User: The target is a helix-turn-helix domain-containing protein from Halomonas: MSDQNIKEARSHLRERVQALVLDAMHRHGWSQAELARKANMPRNCISLYARGKSIPSSEYATRLAKVLAVTPGELTGITQADEKAPHAEWIDIRNTENGYYLLSFQKELTASQLTQFLELIDKIDQRKGAT

The starting minibinder is: SMTFDEYVDMLLEKADQGATIEELQAEAEKHIDIQGEENGISGKEGKRLMRRAVRQAKKNAEESGASEEKIFDAQLIAILVSLFLFEVVILENN

Computed backbone of the complex, before any changes:
């Protein structure tokens, strides 16, 4: 978790963005102007990416990713794993018509952790049943 | 120094004694910060997950027409599950 690792990762990201842009232009025979038009972006942005000078903002990453056939996270450095960092990415709880709850989340658990989770659920159930 | 199970029991007892969701969440966020500091882990993302889960649980319960009691309970479950998931992070980093 050092600041040096973060700076190094950003430098590598600029290089990856550059490589993805140049590779796509080479594979398709696109100029920077053609890529900019296809992505609905300023040509100057494409020029910066192609020279390894910048990474796209979230909005531009979304547009460019579609044209390059990659995920936006590959262009911003925010992957699904990074968005989950360091923990689970979401929890959803809904009430049902029958007075039950629908609990949804996604996490890999060891058998011991799963047992602990089920014990938590039992405590919640017994709280309501005990009264 | 409290185990996870003991802390859950304390929060459930506070809920039974009439604590508000705001009070329970503040207590749970404090626990996340303490456990994170003791284990060299930032509590920031765990607290963000909890806040989001509580807001979503409240919104879903209100949209379903749930009673105030069920809206409270949905939010309490969100707090407790969020705490469990942070406990998993602690265990995975030790």

Where do they meet?

Reply: The binder's fourth helix lays Ile77, Leu80, Val81, Phe84 and Leu85 across a hydrophobic target surface that includes Ile91, Ile93, Phe105, Phe117, Leu120 and Ile124. Its first helix runs past target Lys123 and Arg127, and its third follows target Glu89 to Arg94. All structures and binding effects here are computed, with nothing made or measured.

User: Take Asp16Asn/Gln56Asn. Binder Asp16 forms a salt bridge with target Arg127, and binder Gln56 grazes target Asp92.

Reply: Predicted affinity increases, making this the running best. Asn16 hydrogen-bonds to Arg127 and rests against it, while Asn56 has no lasting contact. A neutral amide may suffice because binder Asp73 already offers Arg127 a charge, though either mutation could be responsible.

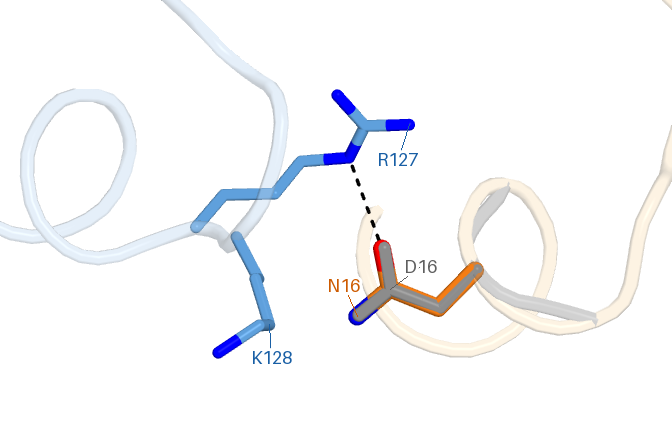
Asp16Asn beside target Arg127 and Lys128, with the old side chain gray, the new one orange and target residues blue. Dashes in these pictures mark polar contacts in a single prediction; only those that persist from model to model count as bonds in the text.

User: What about Phe72Met/Asn93Asp? Binder Phe72 brushes target Arg127, and binder Asn93 hydrogen-bonds to target Arg10 and Ser54.

Reply: The pair is predicted to impair binding. Neither new residue holds onto the target, and binder Glu37 and Asn39 lose contacts too. Losing Asn93's hydrogen bonds is a plausible cause.

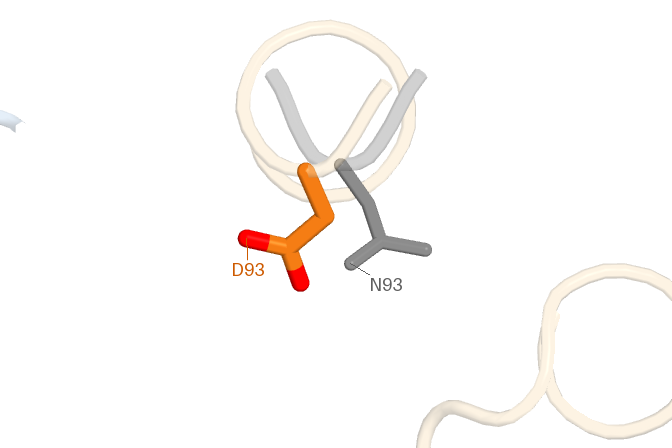
Asn93Asp, with no target residue close enough to draw.

User: And Glu69Asp/Leu76Tyr? Binder Glu69 has no stable partner, while Leu76 lies against target Arg127.

Reply: Predicted affinity is lower. Tyr76 still meets Arg127 and Asp69 skims target Lys128, but binder Glu37 and Asn39 lose their hold. The local contacts offer no clear explanation.

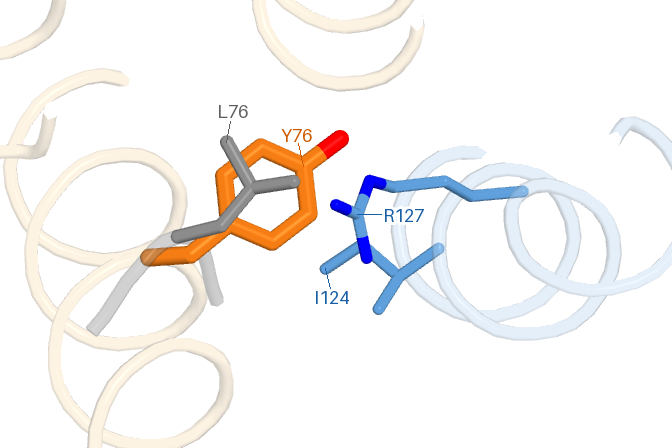
Leu76Tyr with target Ile124 and Arg127.

User: Leu76Glu/Ser82Ile changes that leucine again, plus a serine just reaching target Ile91.

Reply: This is expected to be a weaker binder. Glu76 pairs with target Lys128 and Ile82 presses on Ile91, but the binder shifts, taking its Phe4 off target Gln116. Leucine may suit the nonpolar stem of Arg127 better than either replacement.

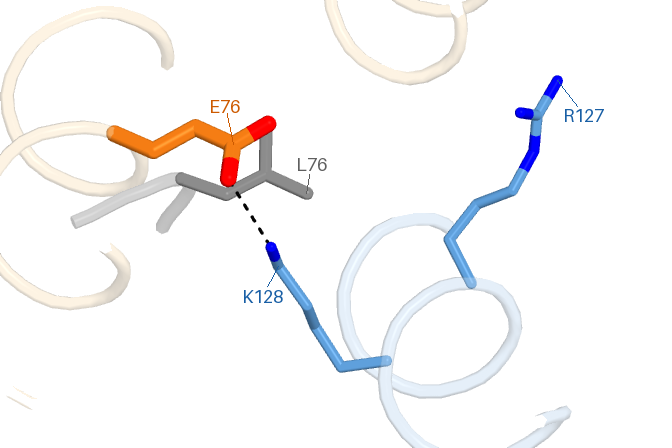
Leu76Glu with target Arg127 and Lys128.

User: How does Glu37Lys/Asn60Arg fare? Binder Glu37 touches target Pro42 and Asn44, and binder Asn60 hydrogen-bonds to target Asp92 and the Ile93 backbone.

Reply: Predicted affinity decreases. Lys37 keeps its contacts. Arg60 gains a salt bridge with Asp92, but gives up the backbone bond and brings positive charge close to target Arg94, probably a poor trade.

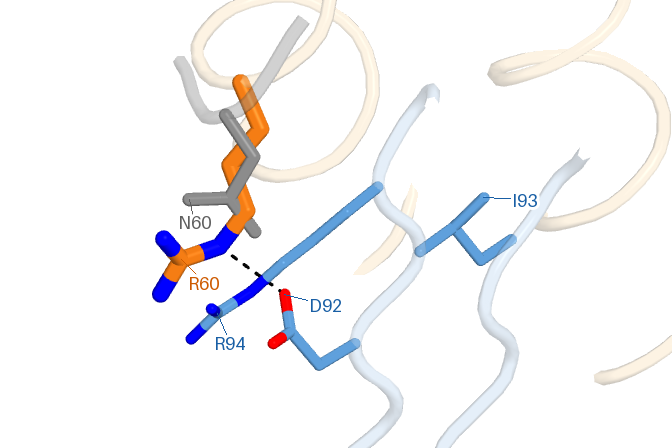
Asn60Arg with target Asp92, Ile93 and Arg94.

User: Consider Lys70Arg/Ala74Ser. Binder Lys70 hydrogen-bonds to the target's Gly99 backbone, and Ala74 lightly touches target Ile93, Asn95 and Tyr101.

Reply: The variant is predicted to strengthen binding and becomes the running best. Arg70 hydrogen-bonds to target Asn95 and the backbones of Gly99 and Tyr100, and leans on Tyr101. Ser74 also bonds to Asn95. Arginine's broad tip and serine's small hydroxyl seem to complement this polar patch together.

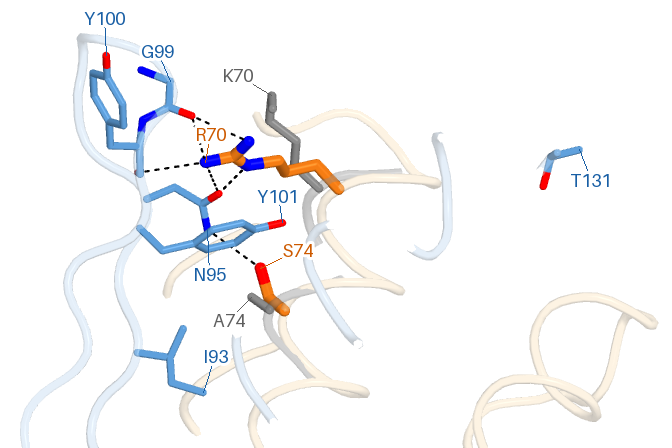
Lys70Arg/Ala74Ser with target Ile93, Asn95, Gly99, Tyr100 and Tyr101.

User: What of Leu49Tyr/Glu92Gln? Binder Leu49 covers target Glu89, Trp90 and Ile91, and binder Glu92 forms a salt bridge with target Lys107.

Reply: Its predicted affinity is lower. Tyr49 meets target His87 and Glu89, leaving Trp90 and Ile91. Gln92 swaps the salt bridge for hydrogen bonds to target Gln113 and the Glu108 backbone. Either loss could matter.

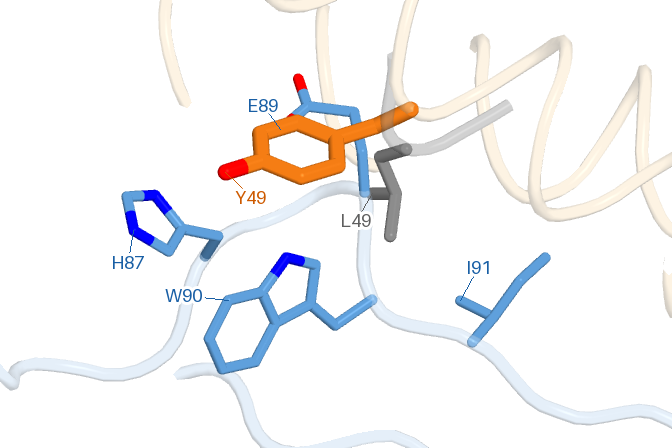
Leu49Tyr with target His87, Glu89, Trp90 and Ile91.

User: And Phe72Trp/Asn94Arg? Binder Phe72 grazes target Arg127, and binder Asn94 makes a backbone hydrogen bond with target Arg14.

Reply: Predicted affinity is essentially unchanged, so the running best stands. Trp72 sits more fully against Arg127, and binder Arg94 keeps the backbone bond, which likely depends little on the side chain.

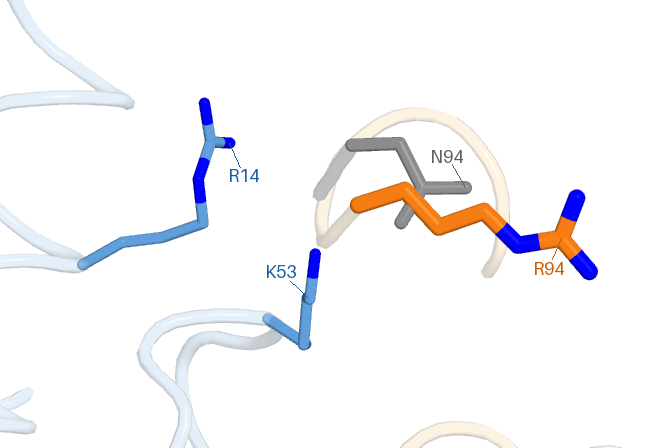
Asn94Arg with target Arg14 and Lys53.

User: In Val8Ala/Leu12Phe, the original binder residues rest on target Leu120 and Lys123, respectively. What happens?

Reply: The mutations are predicted to weaken binding. Phe12 spreads over target Lys123, Ile124 and Arg127, but Ala8 hardly reaches Leu120. The ring may not repay the lost hydrophobic packing.

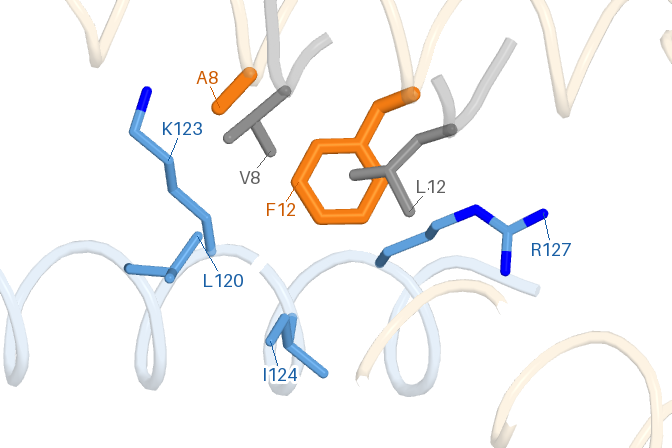
Val8Ala/Leu12Phe with target Leu120, Lys123, Ile124 and Arg127.

User: What about Leu49Phe/Ser74Ala? Binder Leu49 lies on target Glu89 to Ile91, and Ser74 bonds to target Asn95.

Reply: Predicted affinity decreases sharply. Phe49 keeps leucine's partners and adds target His87, but Ala74 cannot make serine's hydrogen bond. Binder Glu37, Asn39 and Gly40 also lose contacts, so the ring may disturb the seating while the hydroxyl is missed.

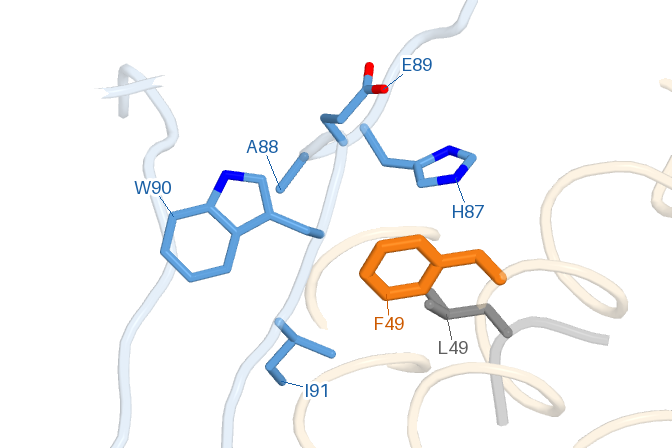
Leu49Phe with target His87 through Ile91.

User: Glu38Ala/Leu49Ala shrinks that leucine, along with a glutamate that brushes target Leu48.

Reply: A weaker binder is expected. Ala38 has no steady partner, and Ala49 reaches only target Glu89, apparently too short to cover Trp90 and Ile91.

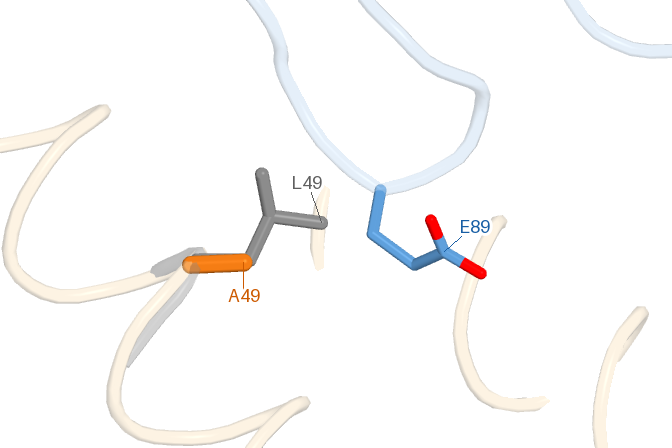
Leu49Ala with target Glu89.

User: How about Ala53Met/Ala57Leu? These binder alanines sit against target Ile91 and Ile93, respectively.

Reply: Predicted affinity is much lower. Met53 touches both isoleucines and Leu57 touches target Ile93 and Arg94, but the binder moves, and its Phe4, Glu37 and Asn39 lose contacts. The helix probably lies too close to this strand for the extra bulk.

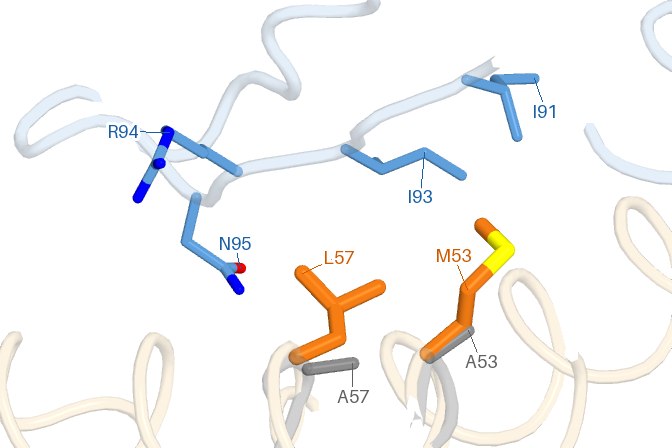
Ala53Met/Ala57Leu with target Ile91, Ile93, Arg94 and Asn95.

User: And Asp9Tyr/Ser42Trp? Binder Asp9 pairs with target Lys123, while Ser42 nestles against target Ser57, Glu59 and Tyr60.

Reply: This is predicted to impair binding. Tyr9 lies on Lys123 without a salt bridge, Trp42 finds no stable contact, and the binder shifts. Tryptophan may be too large for this loop's position.

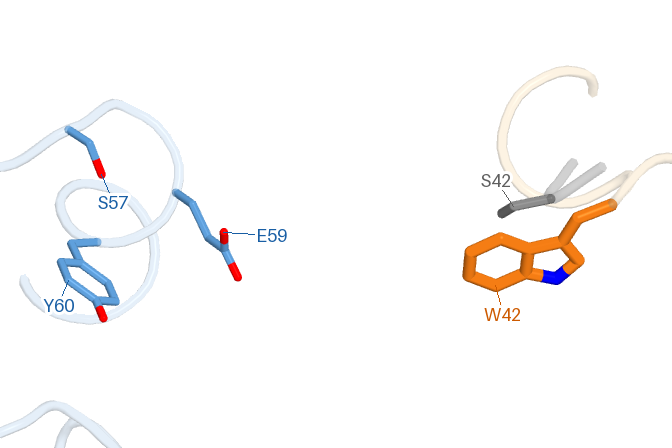
Ser42Trp with target Ser57, Glu59 and Tyr60.

User: Take Leu12Asp/Ala53Ser. Binder Leu12 rests on target Lys123, and Ala53 on target Ile91.

Reply: Predicted affinity decreases. Ser53 stays on Ile91. Asp12 forms a salt bridge with target Arg127, but binder Asn16 loses its hydrogen bond there, suggesting that the new charge merely displaces a partner.

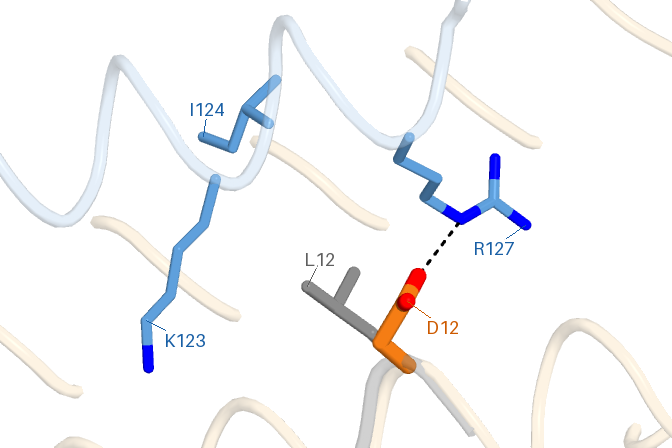
Leu12Asp with target Lys123, Ile124 and Arg127.

User: What does Glu37Gln/Leu85Gln do? Binder Glu37 touches target Pro42, and Leu85 fits against target Ile91, Phe105 and Lys107.

Reply: It is predicted to weaken binding. Gln37 lets go, and Gln85 leaves Phe105 and only skims its other neighbors. A polar amide is likely a poor match for this hydrophobic patch.

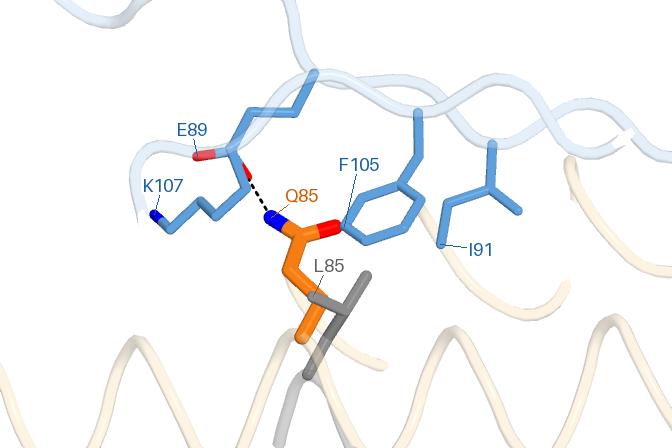
Leu85Gln with target Glu89, Ile91, Phe105 and Lys107.

User: And Ser82Ala/Leu91Gln? Binder Ser82 grazes target Ile91, and binder Leu91 grazes target Gln113.

Reply: Predicted affinity is higher, and this becomes the running best. Ala82 remains a light contact, while Gln91 hydrogen-bonds to target Gln113 and Gln116. An amide plausibly suits this polar rim better than leucine, although Ala82 may contribute by favoring the helix.

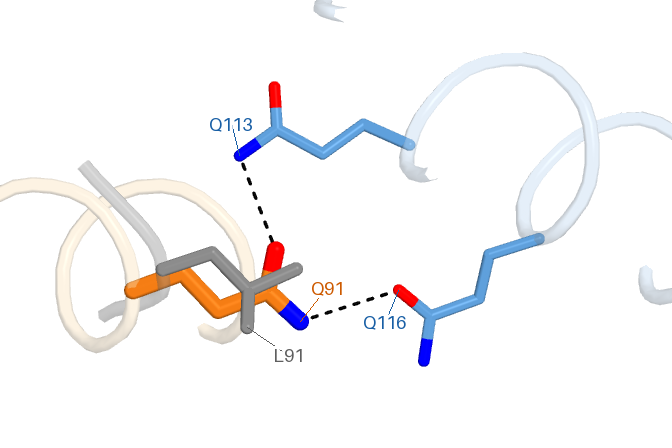
Leu91Gln with target Gln113 and Gln116.

User: What about Asn16Asp/Leu49Phe? Binder Asn16 hydrogen-bonds to target Arg127, and Leu49 covers target Glu89 to Ile91.

Reply: The variant is expected to be a weaker binder. Asp16 regains its salt bridge and Phe49 extends to target His87 and Ala88, but binder Arg70 loosens from target Asn95 and Tyr101. The decline is smaller than with Leu49Phe/Ser74Ala, hinting that Ser74 matters, though the backgrounds differ.

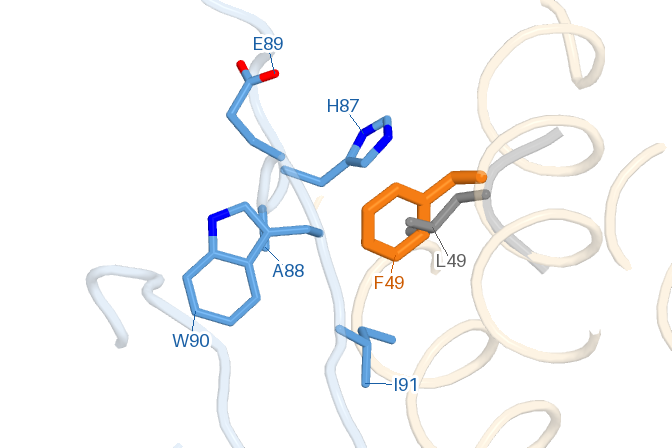
Leu49Phe with target His87 through Ile91.

User: And Leu12Arg/Ser74Trp? Binder Leu12 lies on target Lys123, and Ser74 bonds to target Asn95.

Reply: Predicted affinity decreases steeply. Arg12 bonds to the Lys123 backbone, in an already positive region. Trp74 spreads across target Ile93, Arg94, Asn95 and Tyr101 without serine's hydrogen bond, and binder Glu37, Asn39 and Gly40 lose contacts. Crowding may compound the lost bond.

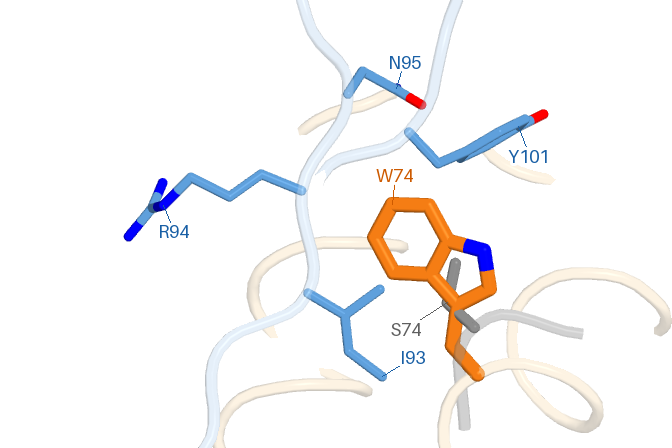
Ser74Trp with target Ile93, Arg94, Asn95 and Tyr101.

User: Which design is best overall?

Reply: The one carrying Asp16Asn/Gln56Asn/Lys70Arg/Ala74Ser/Ser82Ala/Leu91Gln, with a confidently modelled interface and predicted affinity far higher than at the start: SMTFDEYVDMLLEKANQGATIEELQAEAEKHIDIQGEENGISGKEGKRLMRRAVRNAKKNAEESGASEERIFDSQLIAILVALFLFEVVIQENN

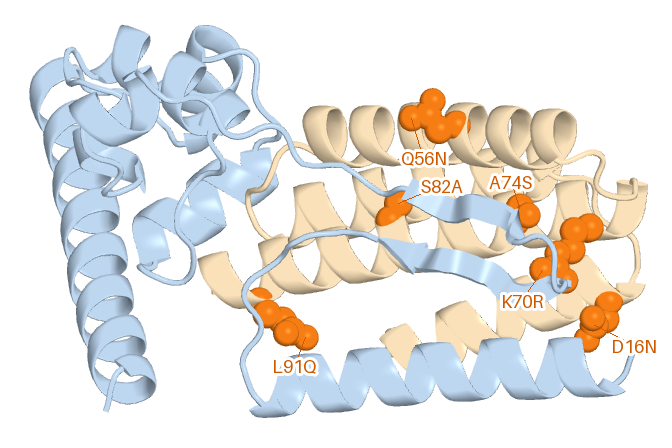
The final complex, target pale blue and binder pale orange, with side chains that differ from the start as orange spheres.

User: So what does this target want from a binder?

Reply: The predictions favor a hydrophobic center ringed by well-placed hydrogen bonds, though paired mutations leave individual credit uncertain. Binder Ile77, Leu80, Val81, Phe84 and Leu85 form that center, flanked by medium-sized nonpolar residues at 8, 12, 49 and 76, and alanines at 53 and 57.

Around it, they favor binder Arg70 and Ser74 at target Asn95, Gln91 at target Gln113 and Gln116, Asn16 at target Arg127, and Asn60 along the target strand. Binder Asp9 and Glu92 keep salt bridges with target Lys123 and Lys107.

They disfavor bulk at binder positions 42, 53, 57 and 74, rings or alanine at 49, a polar residue at 85, and new salt bridges that cost existing packing or hydrogen bonds.